A binder for this site on an ABM domain-containing protein from Micrococcaceae has to serve several kinds of chemistry at once. Helices and strands present greasy leucine and valine side chains among polar ones, while a neighbouring loop offers acidic groups and backbone atoms that can make hydrogen bonds. Covering the greasy parts without stranding the polar ones is the problem.

The target's sequence is MIRTQLPLKTRPGLVQGVLDFYADRGILARSLAQPGCLAAEIRVPLPVQDYVVVSAVWESESAYQSWVGNPERATAAKDLNALLDNAEDHLGDAEISVIHDFRAARPGSTAS

The starting binder, a 124-residue nanobody, is QVQLQESGGGLEQAGDSLRLSCAASGLTFSRRNMGWFRQAPGKEREFVAYISSSGGFTYYTNSVKGRFTISRDNAKNTVYLQMNSLKPEDTAVYYCARVPSAFGRQSVENAKYWGQGTQVTVSS

Predicted starting complex, target first:
Amino acid sequence: MIRTQLPLKTRPGLVQGVLDFYADRGILARSLAQPGCLAAEIRVPLPVQDYVVVSAVWESESAYQSWVGNPERATAAKDLNALLDNAEDHLGDAEISVIHDFRAARPGSTAS
Amino acid sequence: QVQLQESGGGLEQAGDSLRLSCAASGLTFSRRNMGWFRQAPGKEREFVAYISSSGGFTYYTNSVKGRFTISRDNAKNTVYLQMNSLKPEDTAVYYCARVPSAFGRQSVENAKYWGQGTQVTVSS
Repeated sequence: MIRTQLPLKTRPGLVQGVLDFYADRGILARSLAQPGCLAAEIRVPLPVQDYVVVSAVWESESAYQSWVGNPERATAAKDLNALLDNAEDHLGDAEISVIHDFRAARPGSTAS
Repeated sequence: QVQLQESGGGLEQAGDSLRLSCAASGLTFSRRNMGWFRQAPGKEREFVAYISSSGGFTYYTNSVKGRFTISRDNAKNTVYLQMNSLKPEDTAVYYCARVPSAFGRQSVENAKYWGQGTQVTVSS
């Protein structure tokens, strides 16, 4: 099980524009619908700095890489690229980590 | 300054093998996905092969599957393309490039840091 974290630097003042793009195109829902996708989110780091992080959890790196190559993902890429600041060439690549251990609180349950 | 330098091209006969190299500088190579692309005379540049930053995932265009192998050596900041069973239709200038994850791995439009290319010519 892996976590991917894709940092995207936005053009000045366009954080909301990228958030709206993801919402309007249903991109997180489409990634979650992919075989082997377990979770998806988009985050705005604090303090706000024209920057978002798209993150997901996948059963395997192969499952993630199938989404990266999906033509439906690629059809939106030109419009997304127009919202991004590509001057920082170290951004726009996902960091991939193996999830070694994962814990979450259970809401409303009595602890065993 | 990012630089990609392809090498290893040449004149080959059909059925021969050839290994291309792409040396990278000026980027954190171990954190970058890389690809090979090619441009045949009179054609558009096309995707050939992709390798993830760890080397754990590879992907190939259908016409080269089973014949070409992409690999990387992160200690040497180098990506390779081993081309076996060469065909005349493999004749092209071969380019390496960084493939940003944000835009899809097969996209020529969004690939970055094109080298000068290396010519591969395959005669029958």

Both chains are numbered sequentially, with no antibody numbering scheme. All structures and binding outcomes here are computed, and none has been checked by experiment. Each trial mutates the incumbent, the best design so far, and is compared with it.

True or false: R98Y, in the binder's CDR3, weakens predicted binding. True, it becomes weaker. The arginine forms a salt bridge with target D93 and hydrogen bonds to the backbone of D89 and L91. With tyrosine, the complex cannot be modelled reliably, so its new contacts are unknown. A neutral ring is probably a poor substitute for a positive, hydrogen-donating group beside this acidic loop. R98 stays.

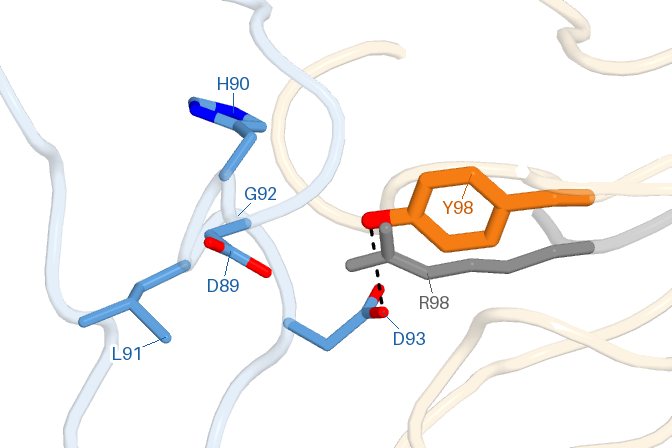
R98Y beside target residues D89 to D93, with the old side chain gray, the new one orange and the target's residues blue. Each close-up shows one of several predicted models, with close polar atoms joined by dashes; the description keeps to bonds found in a majority of the models.

Does R32M/A102F, spanning CDR1 and CDR3, improve the fit to the target? No, predicted binding is about the same. Methionine gives up the arginine's salt bridge with target D93 and its contact with H90. Phenylalanine reaches target L8, A77, L80 and L84, where alanine lay against L6, though the binder's neighbouring F103 loses A77. A hydrophobic gain may offset an electrostatic loss, but the pair cannot reveal either mutation's own effect. Neither is kept.

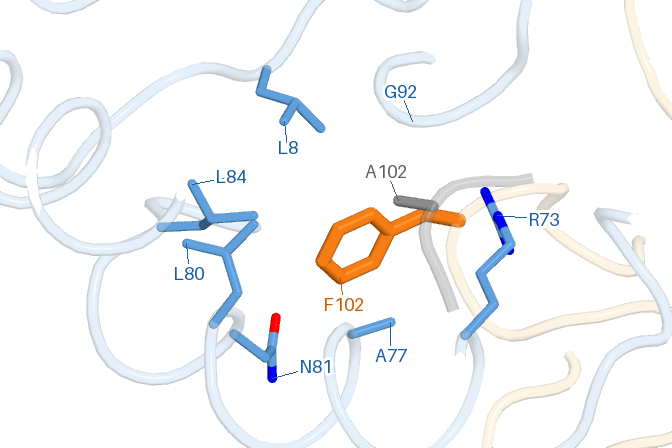
A102F among target L8, R73, A77, L80 and L84.

Does R105K, in CDR3, make the binder hold the target better? No, it is predicted to bind worse. The arginine hydrogen bonds to the backbone of target Q65 and rests against G69, both helical residues. The lysine variant yields no trustworthy placement on the target. Since lysine keeps the charge, shape or hydrogen-bond geometry seems to matter more here. The incumbent stands.

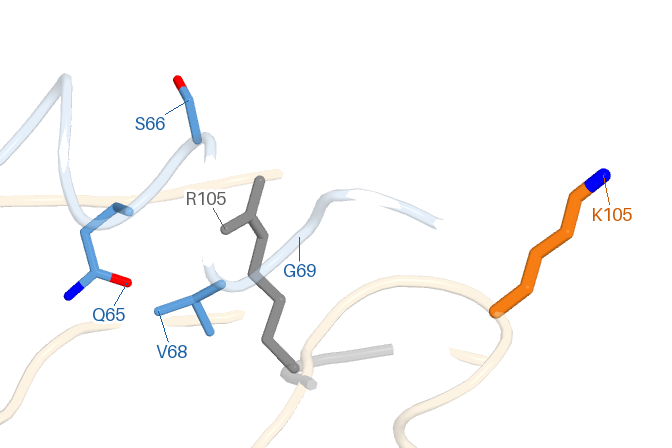
R105K, laid onto the earlier design's pose, near target Q65, V68 and G69.

How does binding shift, if at all, with F57N in CDR2? The prediction shifts downward. The phenylalanine lies across target E61, S62 and Q65, whereas the asparagine variant has no dependable modelled arrangement. Even polar residues offer carbon surface for a ring to cover, and a small amide probably cannot do that job. F57 is retained.

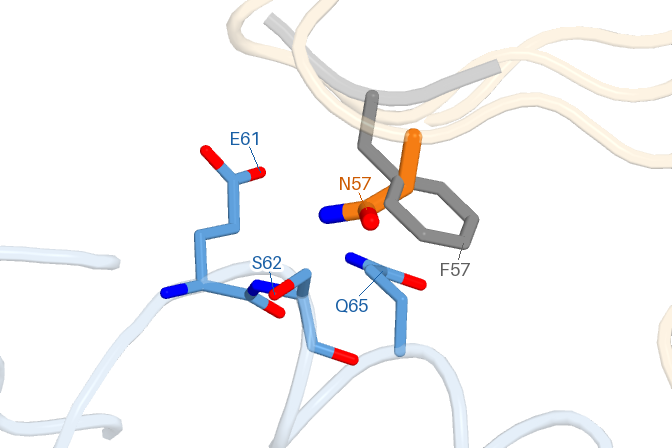
F57N next to target E61, S62 and Q65.

True or false: A102P, in CDR3, makes for a weaker binder. True, predicted binding falls. The alanine touches target L6 and shares a backbone-to-backbone hydrogen bond with G92. Proline has no backbone NH and restricts how a loop can bend, either of which might upset this arrangement, although the variant's model is too uncertain to tell. The starting design remains the incumbent.

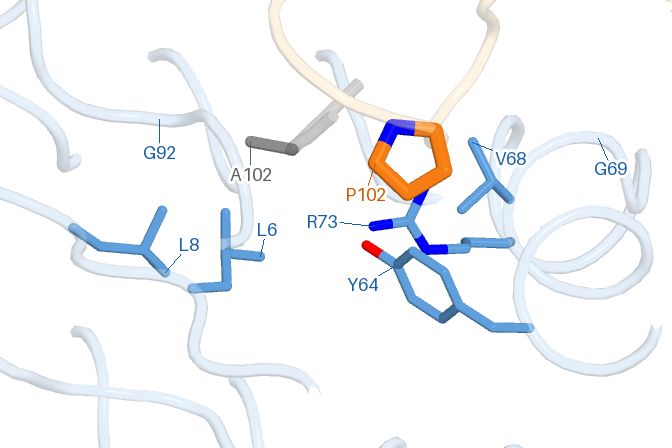
A102P, laid onto the earlier design's pose, near target L6, L8, R73 and G92.

Does S54T/R105H, in CDR2 and CDR3, improve complementarity? Yes, predicted binding improves. Where serine only grazes target E61, threonine hydrogen bonds to it and also meets I96. Histidine keeps the arginine's bond to the Q65 backbone, adds one to its side chain, and settles against Q65 and V68. The binder's Y50 lets go of Q65, and F57 of S62. Both new residues combine polar bonding with packing, so either could contribute. The pair enters the incumbent.

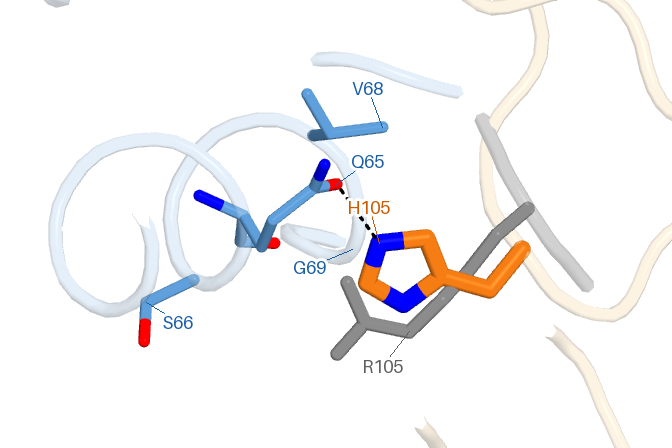
R105H beside target Q65, V68 and G69.

Does A102L tighten the binder's grip? Yes, predicted binding rises by a large margin. In this incumbent, the alanine's notable contact is a backbone hydrogen bond to target R73. Leucine preserves it and extends to L8 and A77, bridging a strand and a helix. Burying that greasy surface apparently outweighs the loss of hydrogen bonds from binder S101 and H105 to the backbone of target A94 and Q65, respectively. L102 is carried forward.

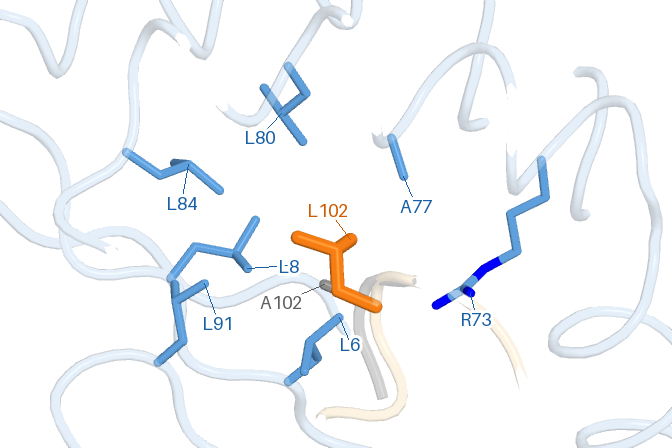
A102L among target L6, L8, R73, A77 and L80.

What happens to binding with H105R, which restores the original residue? It is predicted to drop. Histidine bonds to the side chain of target Q65 and nestles against Q65 and V68, while arginine only bonds to the Q65 backbone. Binder Y50 regains its bond to Q65, but Y113 loses contact with E88. This single mutation shows that histidine helps in the present design, probably because its compact ring fits the helix more closely. H105 stays.

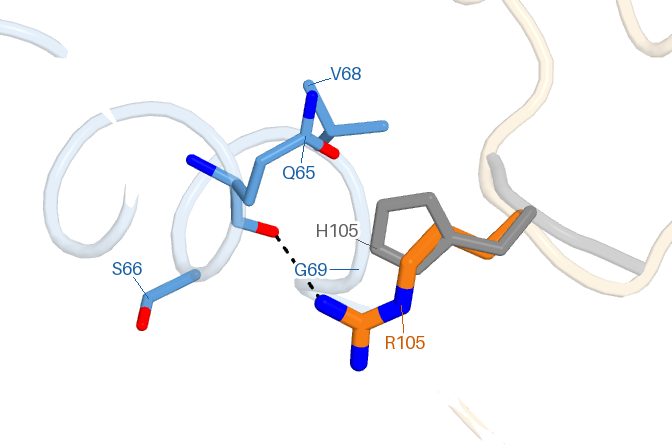
H105R against target Q65, V68 and G69.

True or false: N33H/K112L, in CDR1 and CDR3, weakens binding. True, it is predicted to be far weaker. The asparagine's hydrogen bond to target D93 gives way to simple contact from histidine. The lysine's bonds to the backbone of N86 and E88 vanish, and leucine merely brushes E88. Both mutations remove polar links to the acidic loop, so this trial cannot divide the blame. Both are discarded.

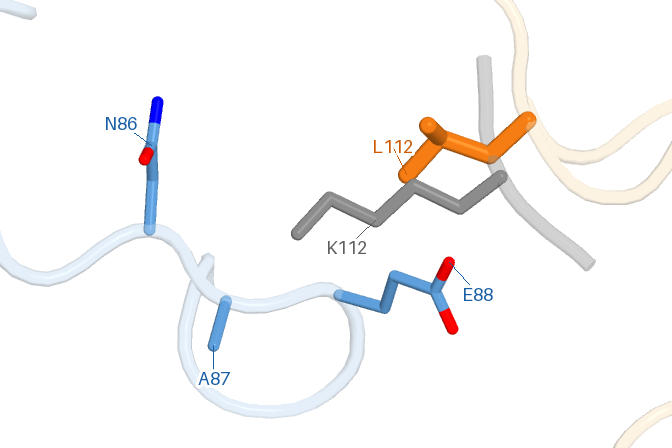
K112L near target N86, A87 and E88.

Does F57I give a better match to the target's surface? No, predicted binding worsens greatly. Phenylalanine now rests on target Q65, whereas isoleucine touches E61, S62 and Q65. Elsewhere, binder S101 and H105 gain hydrogen bonds, while N33 loses its bond to D93. The local contacts do not explain so large a fall, though the results with both asparagine and isoleucine suggest that the flat ring matters. F57 stays.

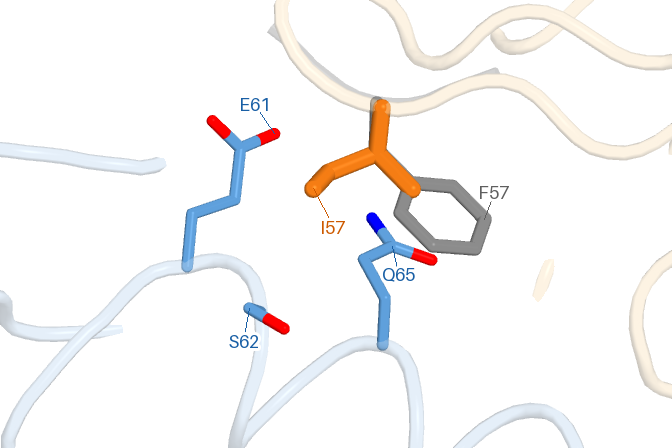
F57I beside target E61, S62 and Q65.

Does N33H by itself make the binder bind better? No, the prediction is much worse. Histidine presses against target D93 and bonds to it through the binder's backbone, but the asparagine's side-chain hydrogen bond is gone. A restored bond from binder S101 to the A94 backbone does not compensate. N33H alone thus suffices for a large loss, leaving the effect of K112L unresolved. The asparagine is kept.

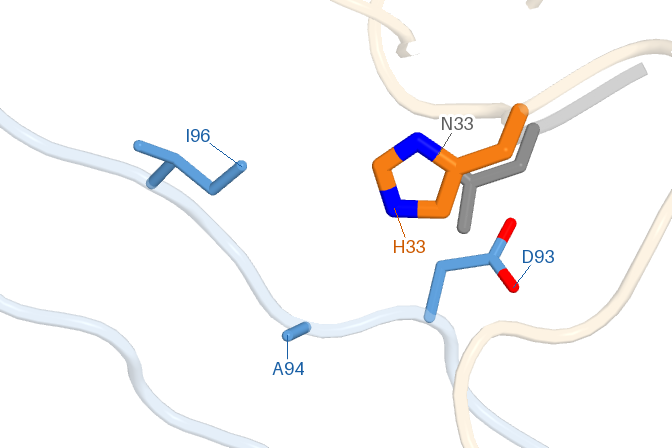
N33H near target D93, A94 and I96.

Which way, if any, does G104V in CDR3 move binding? It moves sharply downward in the prediction. Glycine scarcely meets target V68 and R73, and valine gains a contact with A74. However, binder N33 loses its bond to D93, F103 leaves L91, and Y113 leaves E88. Such scattered losses suggest that the branched side chain distorts the loop or displaces the binder. G104 remains.

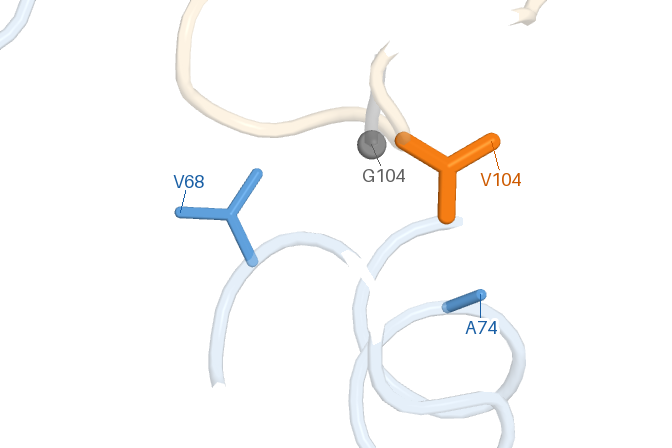
G104V with target V68 and A74.

True or false: N33G loosens the binder's hold. True, predicted binding weakens. Glycine bonds to target D93 through its backbone but has no side chain to replace the asparagine's amide. Binder S101 picks up a bond to D93, while Y113 loses E88. Since removing the side chain also hurts, bulk alone is unlikely to explain the histidine result. The incumbent is unchanged.

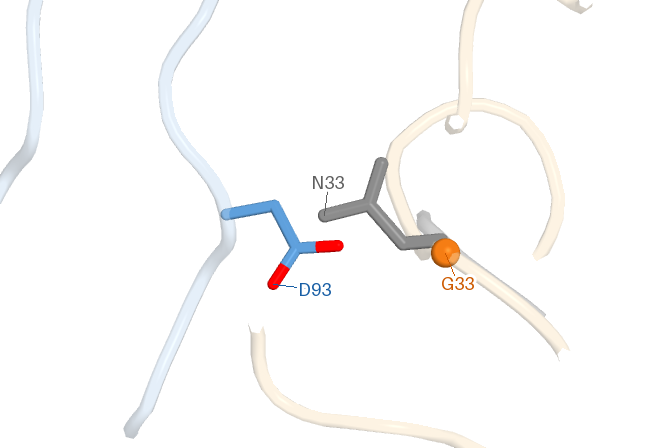
N33G facing target D93.

Does T54R improve complementarity at the interface? No, predicted binding worsens. Threonine bonds to target E61 and touches I96. Arginine might seem a natural partner for the nearby glutamates, yet it only skims E95, and binder S52 also loses its bond to E61. The long side chain seems unable to use a spot that suits a short hydroxyl-bearing one. T54 stays.

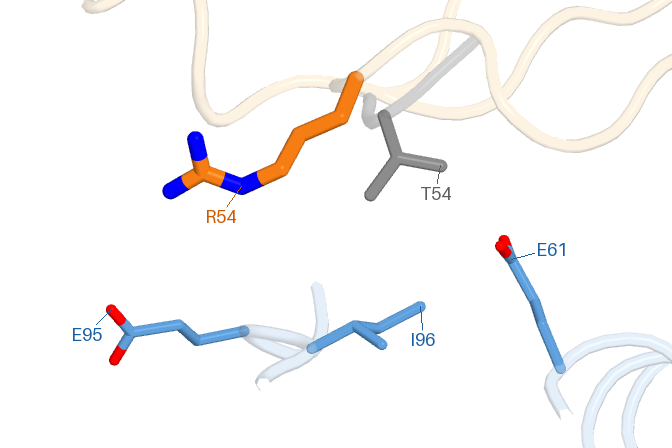
T54R near target E61, E95 and I96.

Does S53N, in CDR2, make the binder bind better? Yes, predicted binding goes up. Serine hardly reaches target A94, whereas the longer asparagine hydrogen bonds to its backbone. Binder T54 also sits closer against E61, although Y113 loses contact with E88. The amide plausibly has just the reach needed for a polar group that serine leaves unused. N53 joins the incumbent.

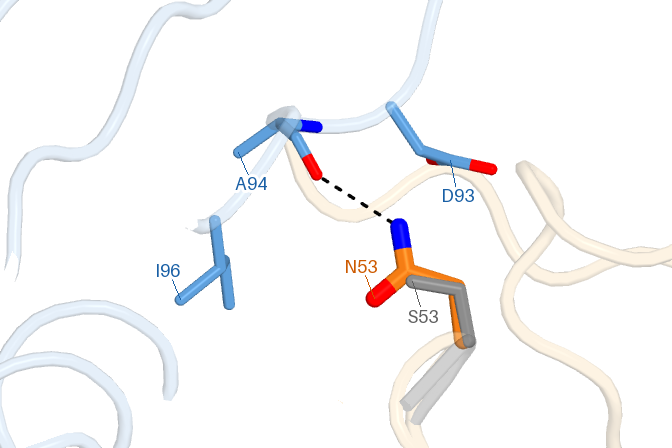
S53N alongside target D93, A94 and I96.

How does binding respond to N33L? The prediction shifts far downward. In this incumbent, asparagine lies against target D93 and bonds to it through both side chain and backbone. Leucine is similar in size but keeps only the backbone bond. Small gains at binder F57 and K112 do not rescue it. Together with histidine and glycine, this points to the amide's hydrogen bond as the feature that counts. N33 is retained.

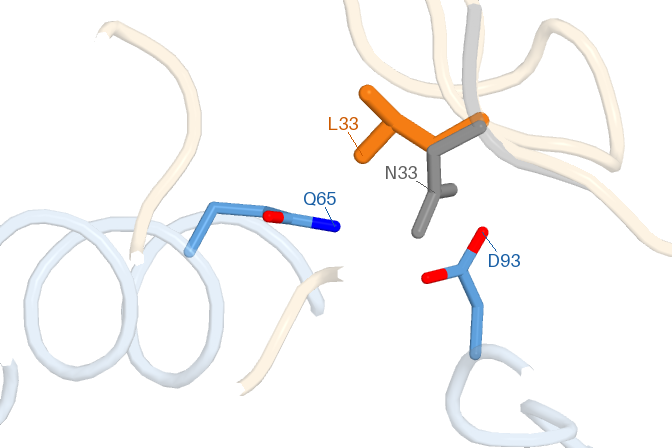
N33L with target Q65 and D93.

True or false: G56N, in CDR2, makes the binder weaker. False, its predicted binding barely shifts. Glycine and asparagine both only graze target E61, so the added amide appears to find no useful partner and cause no obstruction. The mutation is not adopted.

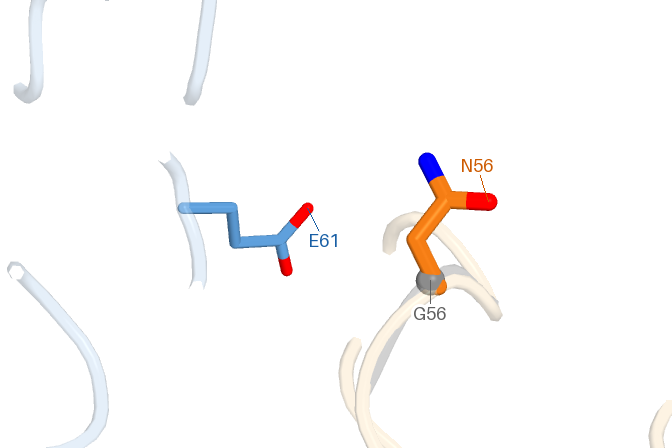
G56N near target E61.

The best design overall carries S53N/S54T/A102L/R105H and is predicted to bind far better than the start, with a confidently modelled interface.

Its sequence is QVQLQESGGGLEQAGDSLRLSCAASGLTFSRRNMGWFRQAPGKEREFVAYISNTGGFTYYTNSVKGRFTISRDNAKNTVYLQMNSLKPEDTAVYYCARVPSLFGHQSVENAKYWGQGTQVTVSS

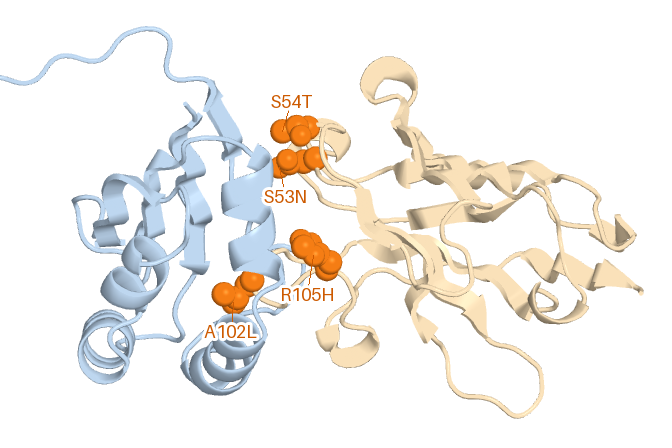
The whole final complex, with the target pale blue, the binder pale orange and the side chains that differ from the start as orange spheres.

Against this target, the predictions favor hydrogen donors and positive charge along the acidic loop. Binder R98 forms salt bridges with target D89 and D93, and N33 presents its amide to D93. N53 reaches the A94 backbone. R32, K112 and Y113 also engage the loop, though none is tested alone. For the greasy region around target L8 and A77, the predictions favor leucine at binder position 102, next to F103, which covers A77, N81 and L91. Along the helix bearing E61, Q65 and V68, they favor short hydroxyl side chains at 52 and 54, an aromatic ring at 57 and histidine at 105.

The predictions argue against trading away the amide at 33, the arginine at 98 or the ring at 57, and against long basic side chains at 54 or 105. They also disfavor proline at 102 and valine in place of G104, where the binder's loop seems to need its backbone freedom. Extra contacts are expected to help when the side chain suits the local chemistry and leaves these anchors in place.